Substitutions in a minibinder against a bacterial transcriptional regulator

The target is a bacterial transcriptional regulator, possibly one domain of it: MGALASPSDPNSSHPIPVPSPTAGPAAGAEAGADPSPELLVELSQFFRLLSEPARLQLLCLLKQGPLDVAALIEATGFSQSHISRQLGQLQRAGLVSCRREGVRMIYAADDELVHDLCALVQSRLKQRLEAQLRQLQAI

The binder's initial parent sequence: SELFERLSKMSLKEVKEKIKELVKEAYEEGEIEELEEAVAEYYAAGHEKFVSLPDDEWDEEDDRLADLITLISIVFEKEYKRLNQ

Folding the sequences together gives this model.
């Protein structure tokens, strides 16, 4: 037993390229092509941003319409500082926008990218779980 | 300002009480718009700092400031709305 030459074997398909709108890789990568090392770094940073469940939850809420922090606290049960931290990260990445309305900050998530990505991943996870359930039921 | 610096040294419960008092005073004296602008400017400045901070560089003072500016905004709006009803 000595299969130490190639440690990884991805068990699922996933989109390889996720091009940035204007700051894409220098090689002009196309959808379906192997990403450059530079694009892989950008993809990694983007998915790292989305790997926090709190940020995903906030994006889901904001997709349904603009909300202020008070409404986000009510909907999530998160502390004020936790929500402010997560919204700051999302705004820095350009995934939410903010406008002032008196003493309120109103947040919006206008970008469909994360919604489409989550829908794709959810569909694949659902298919996997359903296949596992059928296997258990065939005992 | 000296007001917000003083508020930053209070507990959140004390801040809530103080903001309620300030809103009532400003409402009665016809100065609510001035207080509203001061609160909004303080919140915007804090928010600008938080947009600039990476997640792993937040400390307890940043958490306290985020709690503070958010609480002030919420209590101001709630109390002003109550006084207008």
């Amino acid at each position: 037993m000595g299969a130490l030459a190639s440690p990884s074997d991805p068990n699922s398909s996933h989109p390889i390229p996720v091009p940035s709108p204007t700051a894409g890789p220098a090689a002009g990568a196309e959808a379906g092509a192997d990403p450059s090392p530079e694009l892989l770094v950008e993809l990694s940073q983007f998915f790292r941003l989305l790997s926090e469940p709190a940020r995903l939850q906030l994006l889901c809420l904001l997709k349904q319409g603009p909300l202020d922090v008070a409404a986000l606290i009510e909907a999530t049960g998160f502390s004020q500082s936790h929500i402010s931290r997560q919204l700051g990260q999302l705004q820095r990445a350009g995934l939410v926008s903010c406008r002032r309305e008196g003493v309120r900050m109103i947040y919006a998530a206008d970008d469909e990218l994360v919604h489409d990505l989550c829908a794709l991943v959810q569909s694949r996870l659902k298919q996997r779980l359903e296949a596992q359930l059928r296997q258990l039921q065939a005992i | 300002s000296e007001l917000f610096e003083r508020l930053s040294k209070m507990s959140l419960k004390e801040v809530k009480e103080k903001i309620k008092e300030l809103v009532k005073e400003a409402y009665e004296e016809g100065e609510i718009e001035e207080l509203e602008e001061a609160v909004a400017e303080y919140y915007a400045a804090g928010h600008e700092k938080f947009v600039s901070l990476p997640d792993d560089e937040w400390d307890e003072e940043d958490d306290r400031l985020a709690d503070l500016i958010t609480l002030i905004s919420i209590v101001f709006e709630k109390e002003y709305k109550r006084l207008n009803q």

All structures and binding changes here are computational predictions, not measurements.

Variant A40S/L53P/W58E/T70F is annotated as sharply lowering predicted affinity. In the parent sequence, Ala40 rests against target Arg100, Trp58 against target Arg85, and Thr70 and the Leu53 backbone hydrogen-bond to target Ser84 and Gln89, respectively. The variant cannot be placed reliably, and no single substitution can be blamed.

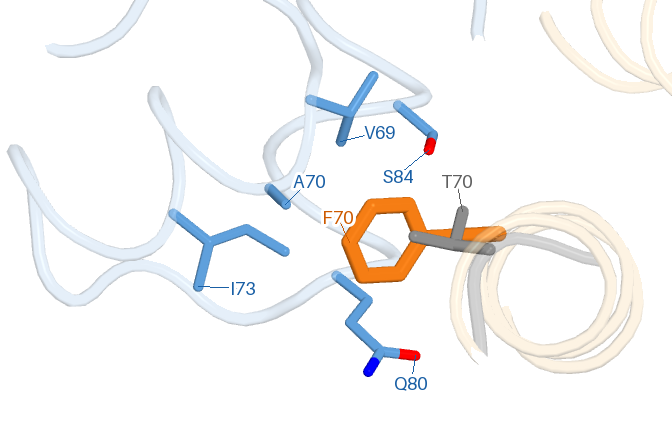
T70F near target Val69, Gln80 and Ser84, with the old side chain gray, the new one orange and target residues blue. Each close-up shows one of several predicted models, with close polar atoms joined by dashes; the description keeps to bonds found in a majority of the models.

Variant D63Y/E77D, modelled against the target: a gain in affinity. Binder Tyr63 trades aspartate's salt bridge with target Arg85 for a hydrogen bond and packing, while still touching target Ser81. An aromatic ring may suit arginine's flat surface. The shorter binder Asp77 loses a salt bridge to target Arg104 but escapes the like charge of target Asp68. Both substitutions enter the parent sequence.

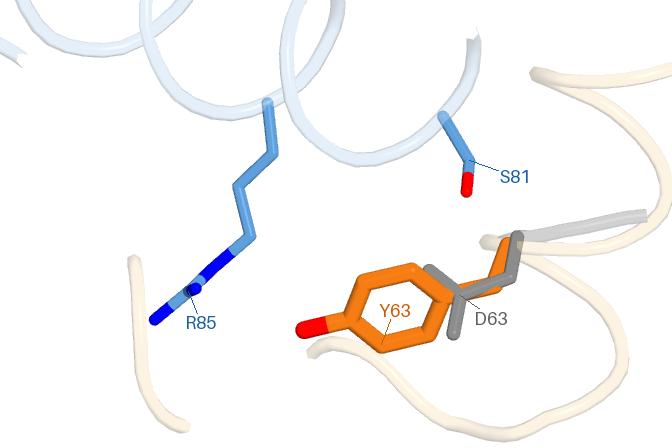
D63Y beside target Ser81 and Arg85.

I'd call E37A/F50V/S52G a heavy loser for predicted binding. Binder Glu37 and Phe50 only graze the target beforehand, while the Ser52 backbone hydrogen-bonds to target Arg92. Glycine might loosen that helix end, but the variant yields no dependable complex to check.

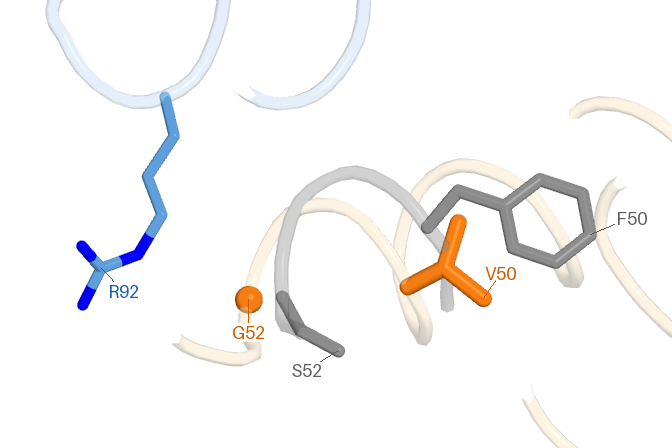
F50V and S52G with target Arg92.

Variant E37Q/A40H/L53F/L71I is predicted to be strongly affinity-lowering, and its placement is uncertain. Binder Ala40 sits against target Arg100, where histidine may be too bulky, though the other substitutions could matter as much.

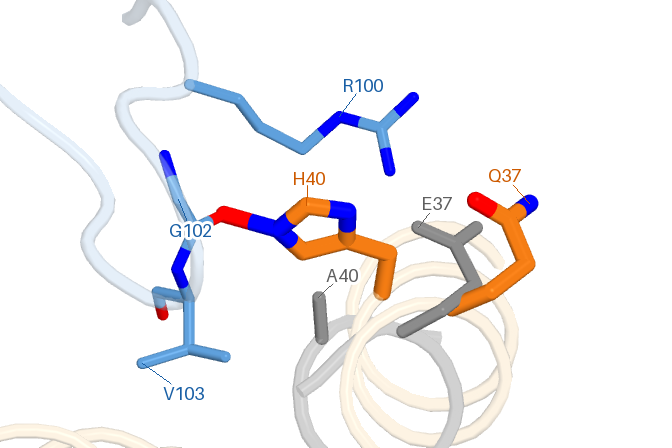
A40H and E37Q near target Arg100, Gly102 and Val103.

Variant L53H/A66I, computed against the target: a large loss in affinity. Binder His53 loses the backbone hydrogen bond to target Gln89, and Ile66 merely brushes target Ser81, where alanine fits closely. Binder Ser52 and Asp55 also lose their links to target Arg92 and Arg55, suggesting a disturbance along the loop.

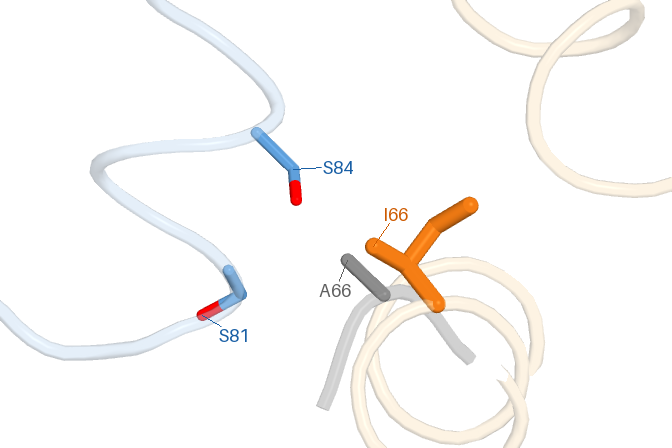
A66I beside target Ser81 and Ser84.

I'd call A40G/L53I/T70I/S73A a winner for predicted binding. Binder Ile70 gives up a hydrogen bond to target Ser84 and lies against target Val69 as well as Gln80. Binder Ala73 likewise swaps a hydrogen bond for packing on target Val103, so nonpolar contact seems to suit this patch. Binder Gly40 eases off target Arg100, and Ile53 keeps the backbone bond to target Gln89. All four are carried forward.

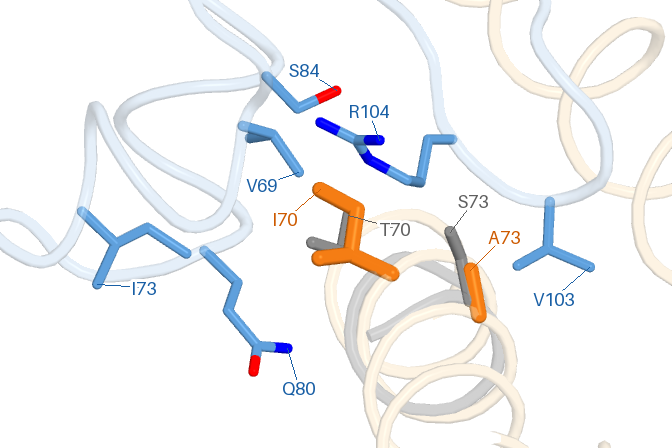
T70I and S73A among target Val69, Gln80, Ser84 and Val103.

Variant V51T/A66I is annotated as greatly reducing predicted affinity. Binder Thr51 keeps its backbone bond to target Arg92, but its packing shifts from target Gln91 and Arg92 to Gly88. Binder Ile66 still touches target Ser81. A66I now appears in two large losses, which suggests limited room, although it is never tested alone.

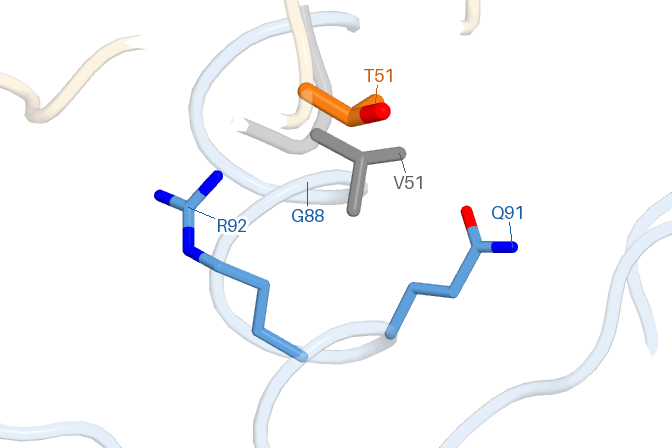
V51T near target Gly88, Gln91 and Arg92.

Variant I53L/D55E, scored against the target: a predicted loss in affinity. Binder Leu53 retains the backbone bond to target Gln89. Binder Glu55 preserves the salt bridges to target Arg55 and Arg85 but loses its own backbone bond to Gln89, so charge alone may not be enough.

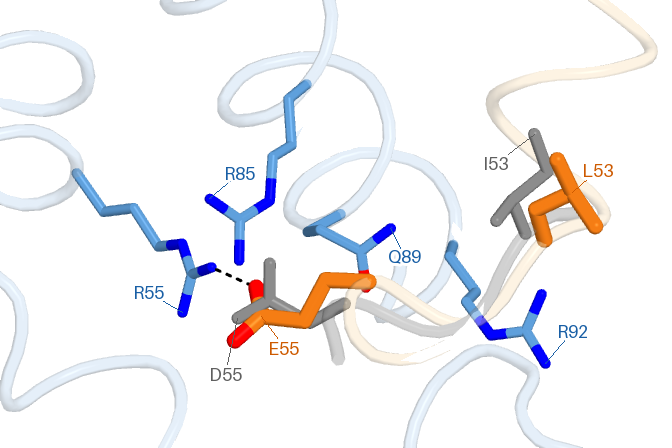
D55E and I53L with target Arg55, Arg85, Gln89 and Arg92.

I'd expect F50Y/Y63F/L71F to bind much more weakly. Binder Phe63 still lies against target Ser81 and Arg85 but lacks the hydroxyl for hydrogen bonding to that arginine. This is the clearest interface change, though binder positions 50 and 71, which hardly reach the target, could contribute indirectly.

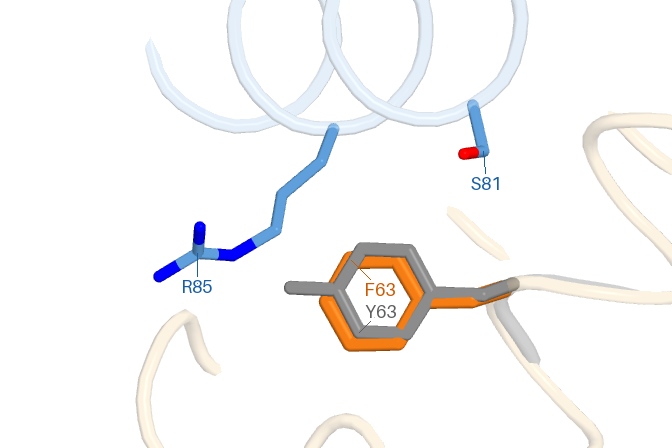
Y63F beside target Ser81 and Arg85.

Variant G40A/D55E is predicted to be affinity-lowering. Binder Ala40 adds packing on target Arg100 and Val103, but binder Glu37 loses its salt bridge to that arginine. Binder Glu55 again gives up the backbone bond to target Gln89, this time forming one to Arg85, which strengthens the suspicion that aspartate fits better.

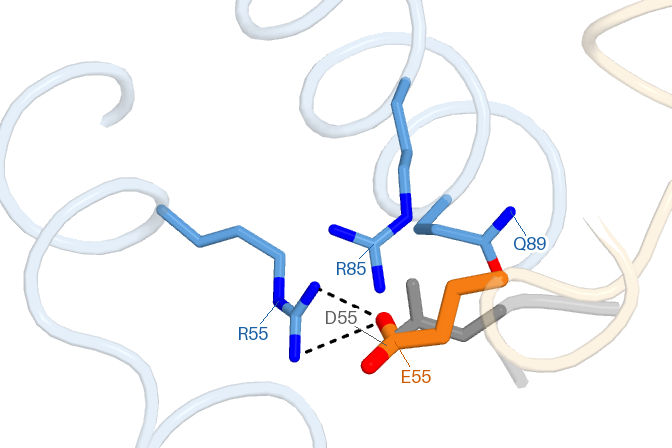
D55E among target Arg55, Arg85 and Gln89.

Variant E36V/P54Y/D55Q, modelled against the target: a steep loss in affinity, with no trustworthy binding arrangement. Neutral glutamine cannot reproduce binder Asp55's salt bridges to target Arg55 and Arg85, and replacing binder Pro54 may also relax the loop.

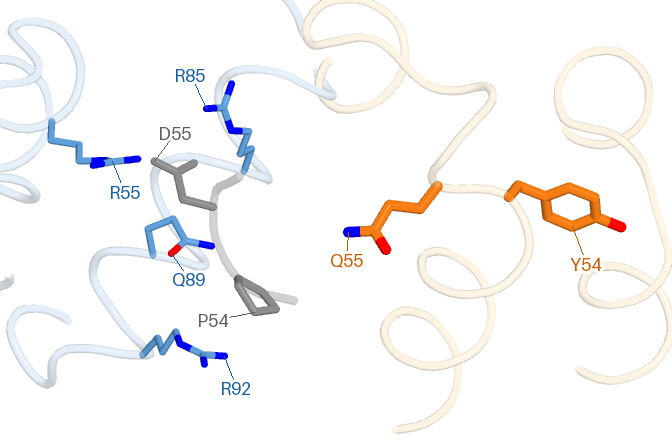
D55Q and P54Y, overlaid on the parent's pose, near target Arg55, Arg85, Gln89 and Arg92.

I'd call F50W/I70L about neutral for predicted binding. Binder Leu70 covers target Val69 and Gln80 as isoleucine does, and Trp50 reaches target Ser84. Binder Ala73 and Ile74 lose packing, perhaps offsetting the gains. The parent sequence stays unchanged.

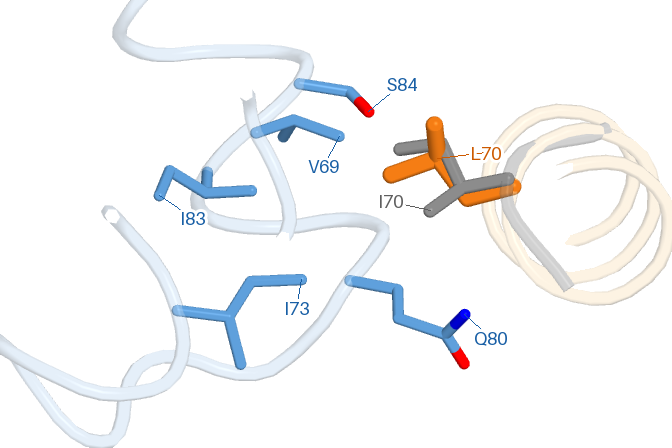
I70L near target Val69, Gln80 and Ser84.

Variant E29N/D59T/L71E is annotated as enhancing predicted affinity. Binder Glu71 hydrogen-bonds to target Gln80, which leucine only skims. Pairing a carboxylate with that amide is the likeliest explanation, since binder positions 29 and 59 make no lasting target contact. The gain comes despite lost packing at binder Val51 and loss of binder Asp55's backbone bond to target Gln89, so that bond is apparently dispensable. All three substitutions join the parent sequence.

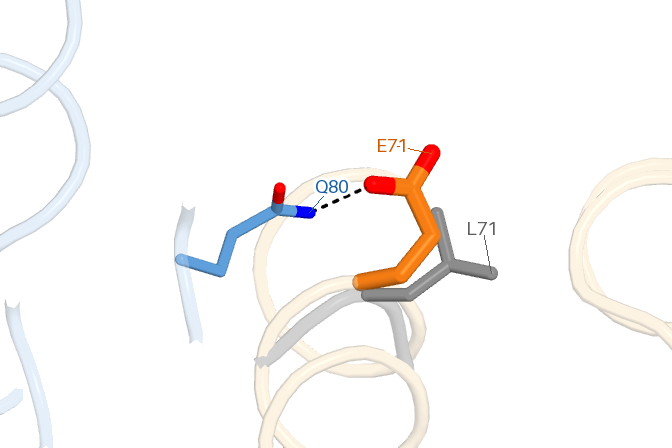
L71E beside target Gln80.

Variant V51I/W58E/Y63D, computed against the target: a loss in affinity. Binder Glu58 gains a salt bridge to target Arg85, but both aromatic rings that rest on this arginine are gone, and binder Asp63 scarcely reaches it. Charge seems a poor replacement for that packing. Binder Ile51 adds contact with target Ser84 and Gly88, while binder His47 loses its hold on target Gln91 and Cys98, another possible cost.

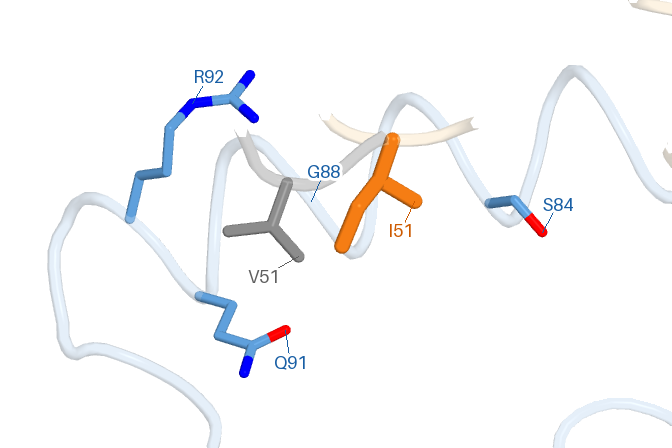
V51I among target Ser84, Gly88, Gln91 and Arg92.

I'd call I53V/A66G/D67E/D77A a big loser for predicted binding. In the parent sequence, Ala66 and Asp67 hold target Ser81 through packing and hydrogen bonds. Glycine and a longer acid could upset that fit, but the variant's complex is too uncertain to say.

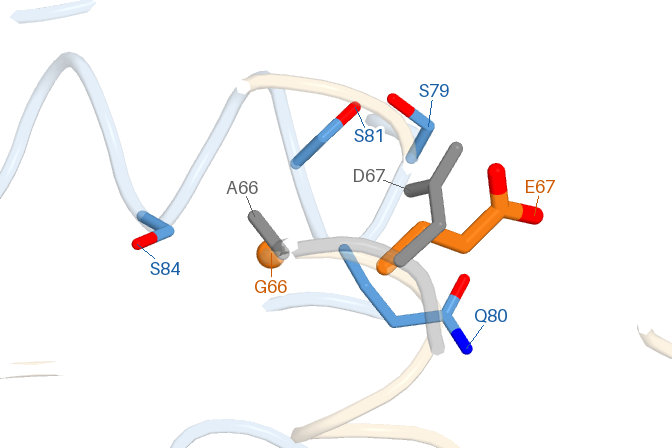
D67E and A66G, overlaid on the parent's pose, near target Ser79, Gln80, Ser81 and Ser84.

Variant V39L/A44E/W58D/A73L is predicted to be severely affinity-lowering and finds no convincing position on the target. Binder Val39 and Ala73 both touch target Val103, where leucines may crowd, and W58D removes a ring from target Arg85.

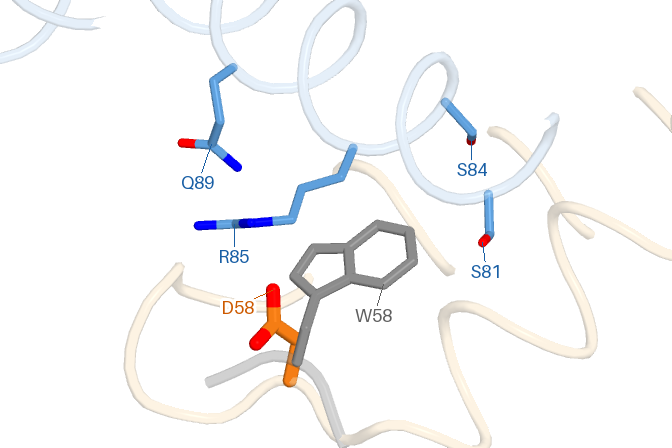
W58D, overlaid on the parent's pose, near target Ser81, Ser84, Arg85 and Gln89.

The best design overall carries E29N, A40G, L53I, D59T, D63Y, T70I, L71E, S73A and E77D. Its interface is confidently modelled, and it is predicted to bind far better than the starting sequence: SELFERLSKMSLKEVKEKIKELVKEAYENGEIEELEEAVGEYYAAGHEKFVSIPDDEWTEEDYRLADLIIEIAIVFDKEYKRLNQ

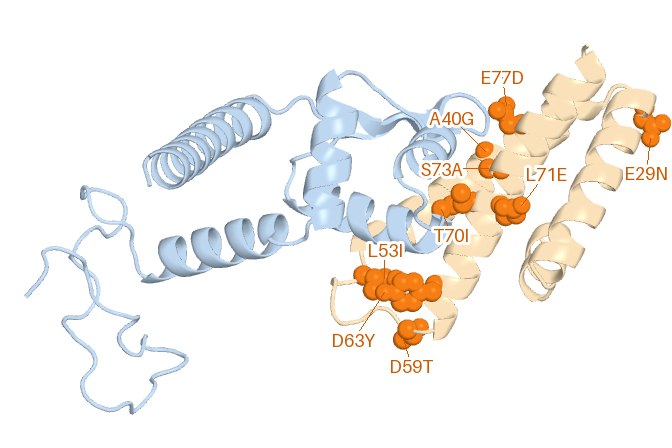
The final complex, with the target pale blue, the binder pale orange and side chains that differ from the start as orange spheres.

Because the substitutions come in groups, preferences at single positions are inferences. Around target Arg85, the predictions favor aromatic packing plus a short acid: binder Trp58, Tyr63 with its hydroxyl, and Asp55, which also pairs with target Arg55. They favor small binder Ala66 and hydrogen-bonding Asp67 at target Ser81, and an aliphatic residue at binder position 70 with Glu71 at target Gln80.

Elsewhere, the favored design surrounds target Val103 with binder Val39, Ala73, Phe76 and Asp77, and pairs binder Glu37 with target Arg100. It keeps binder His47 bonded to target Gln91 and Tyr107, along with backbone bonds from binder positions 51 to 53 to target Arg92 and Gln89. The predictions argue against bulk at binder positions 40, 66 and 73, lengthening or neutralizing Asp55, and exchanging the aromatics at 58 and 63 for acids.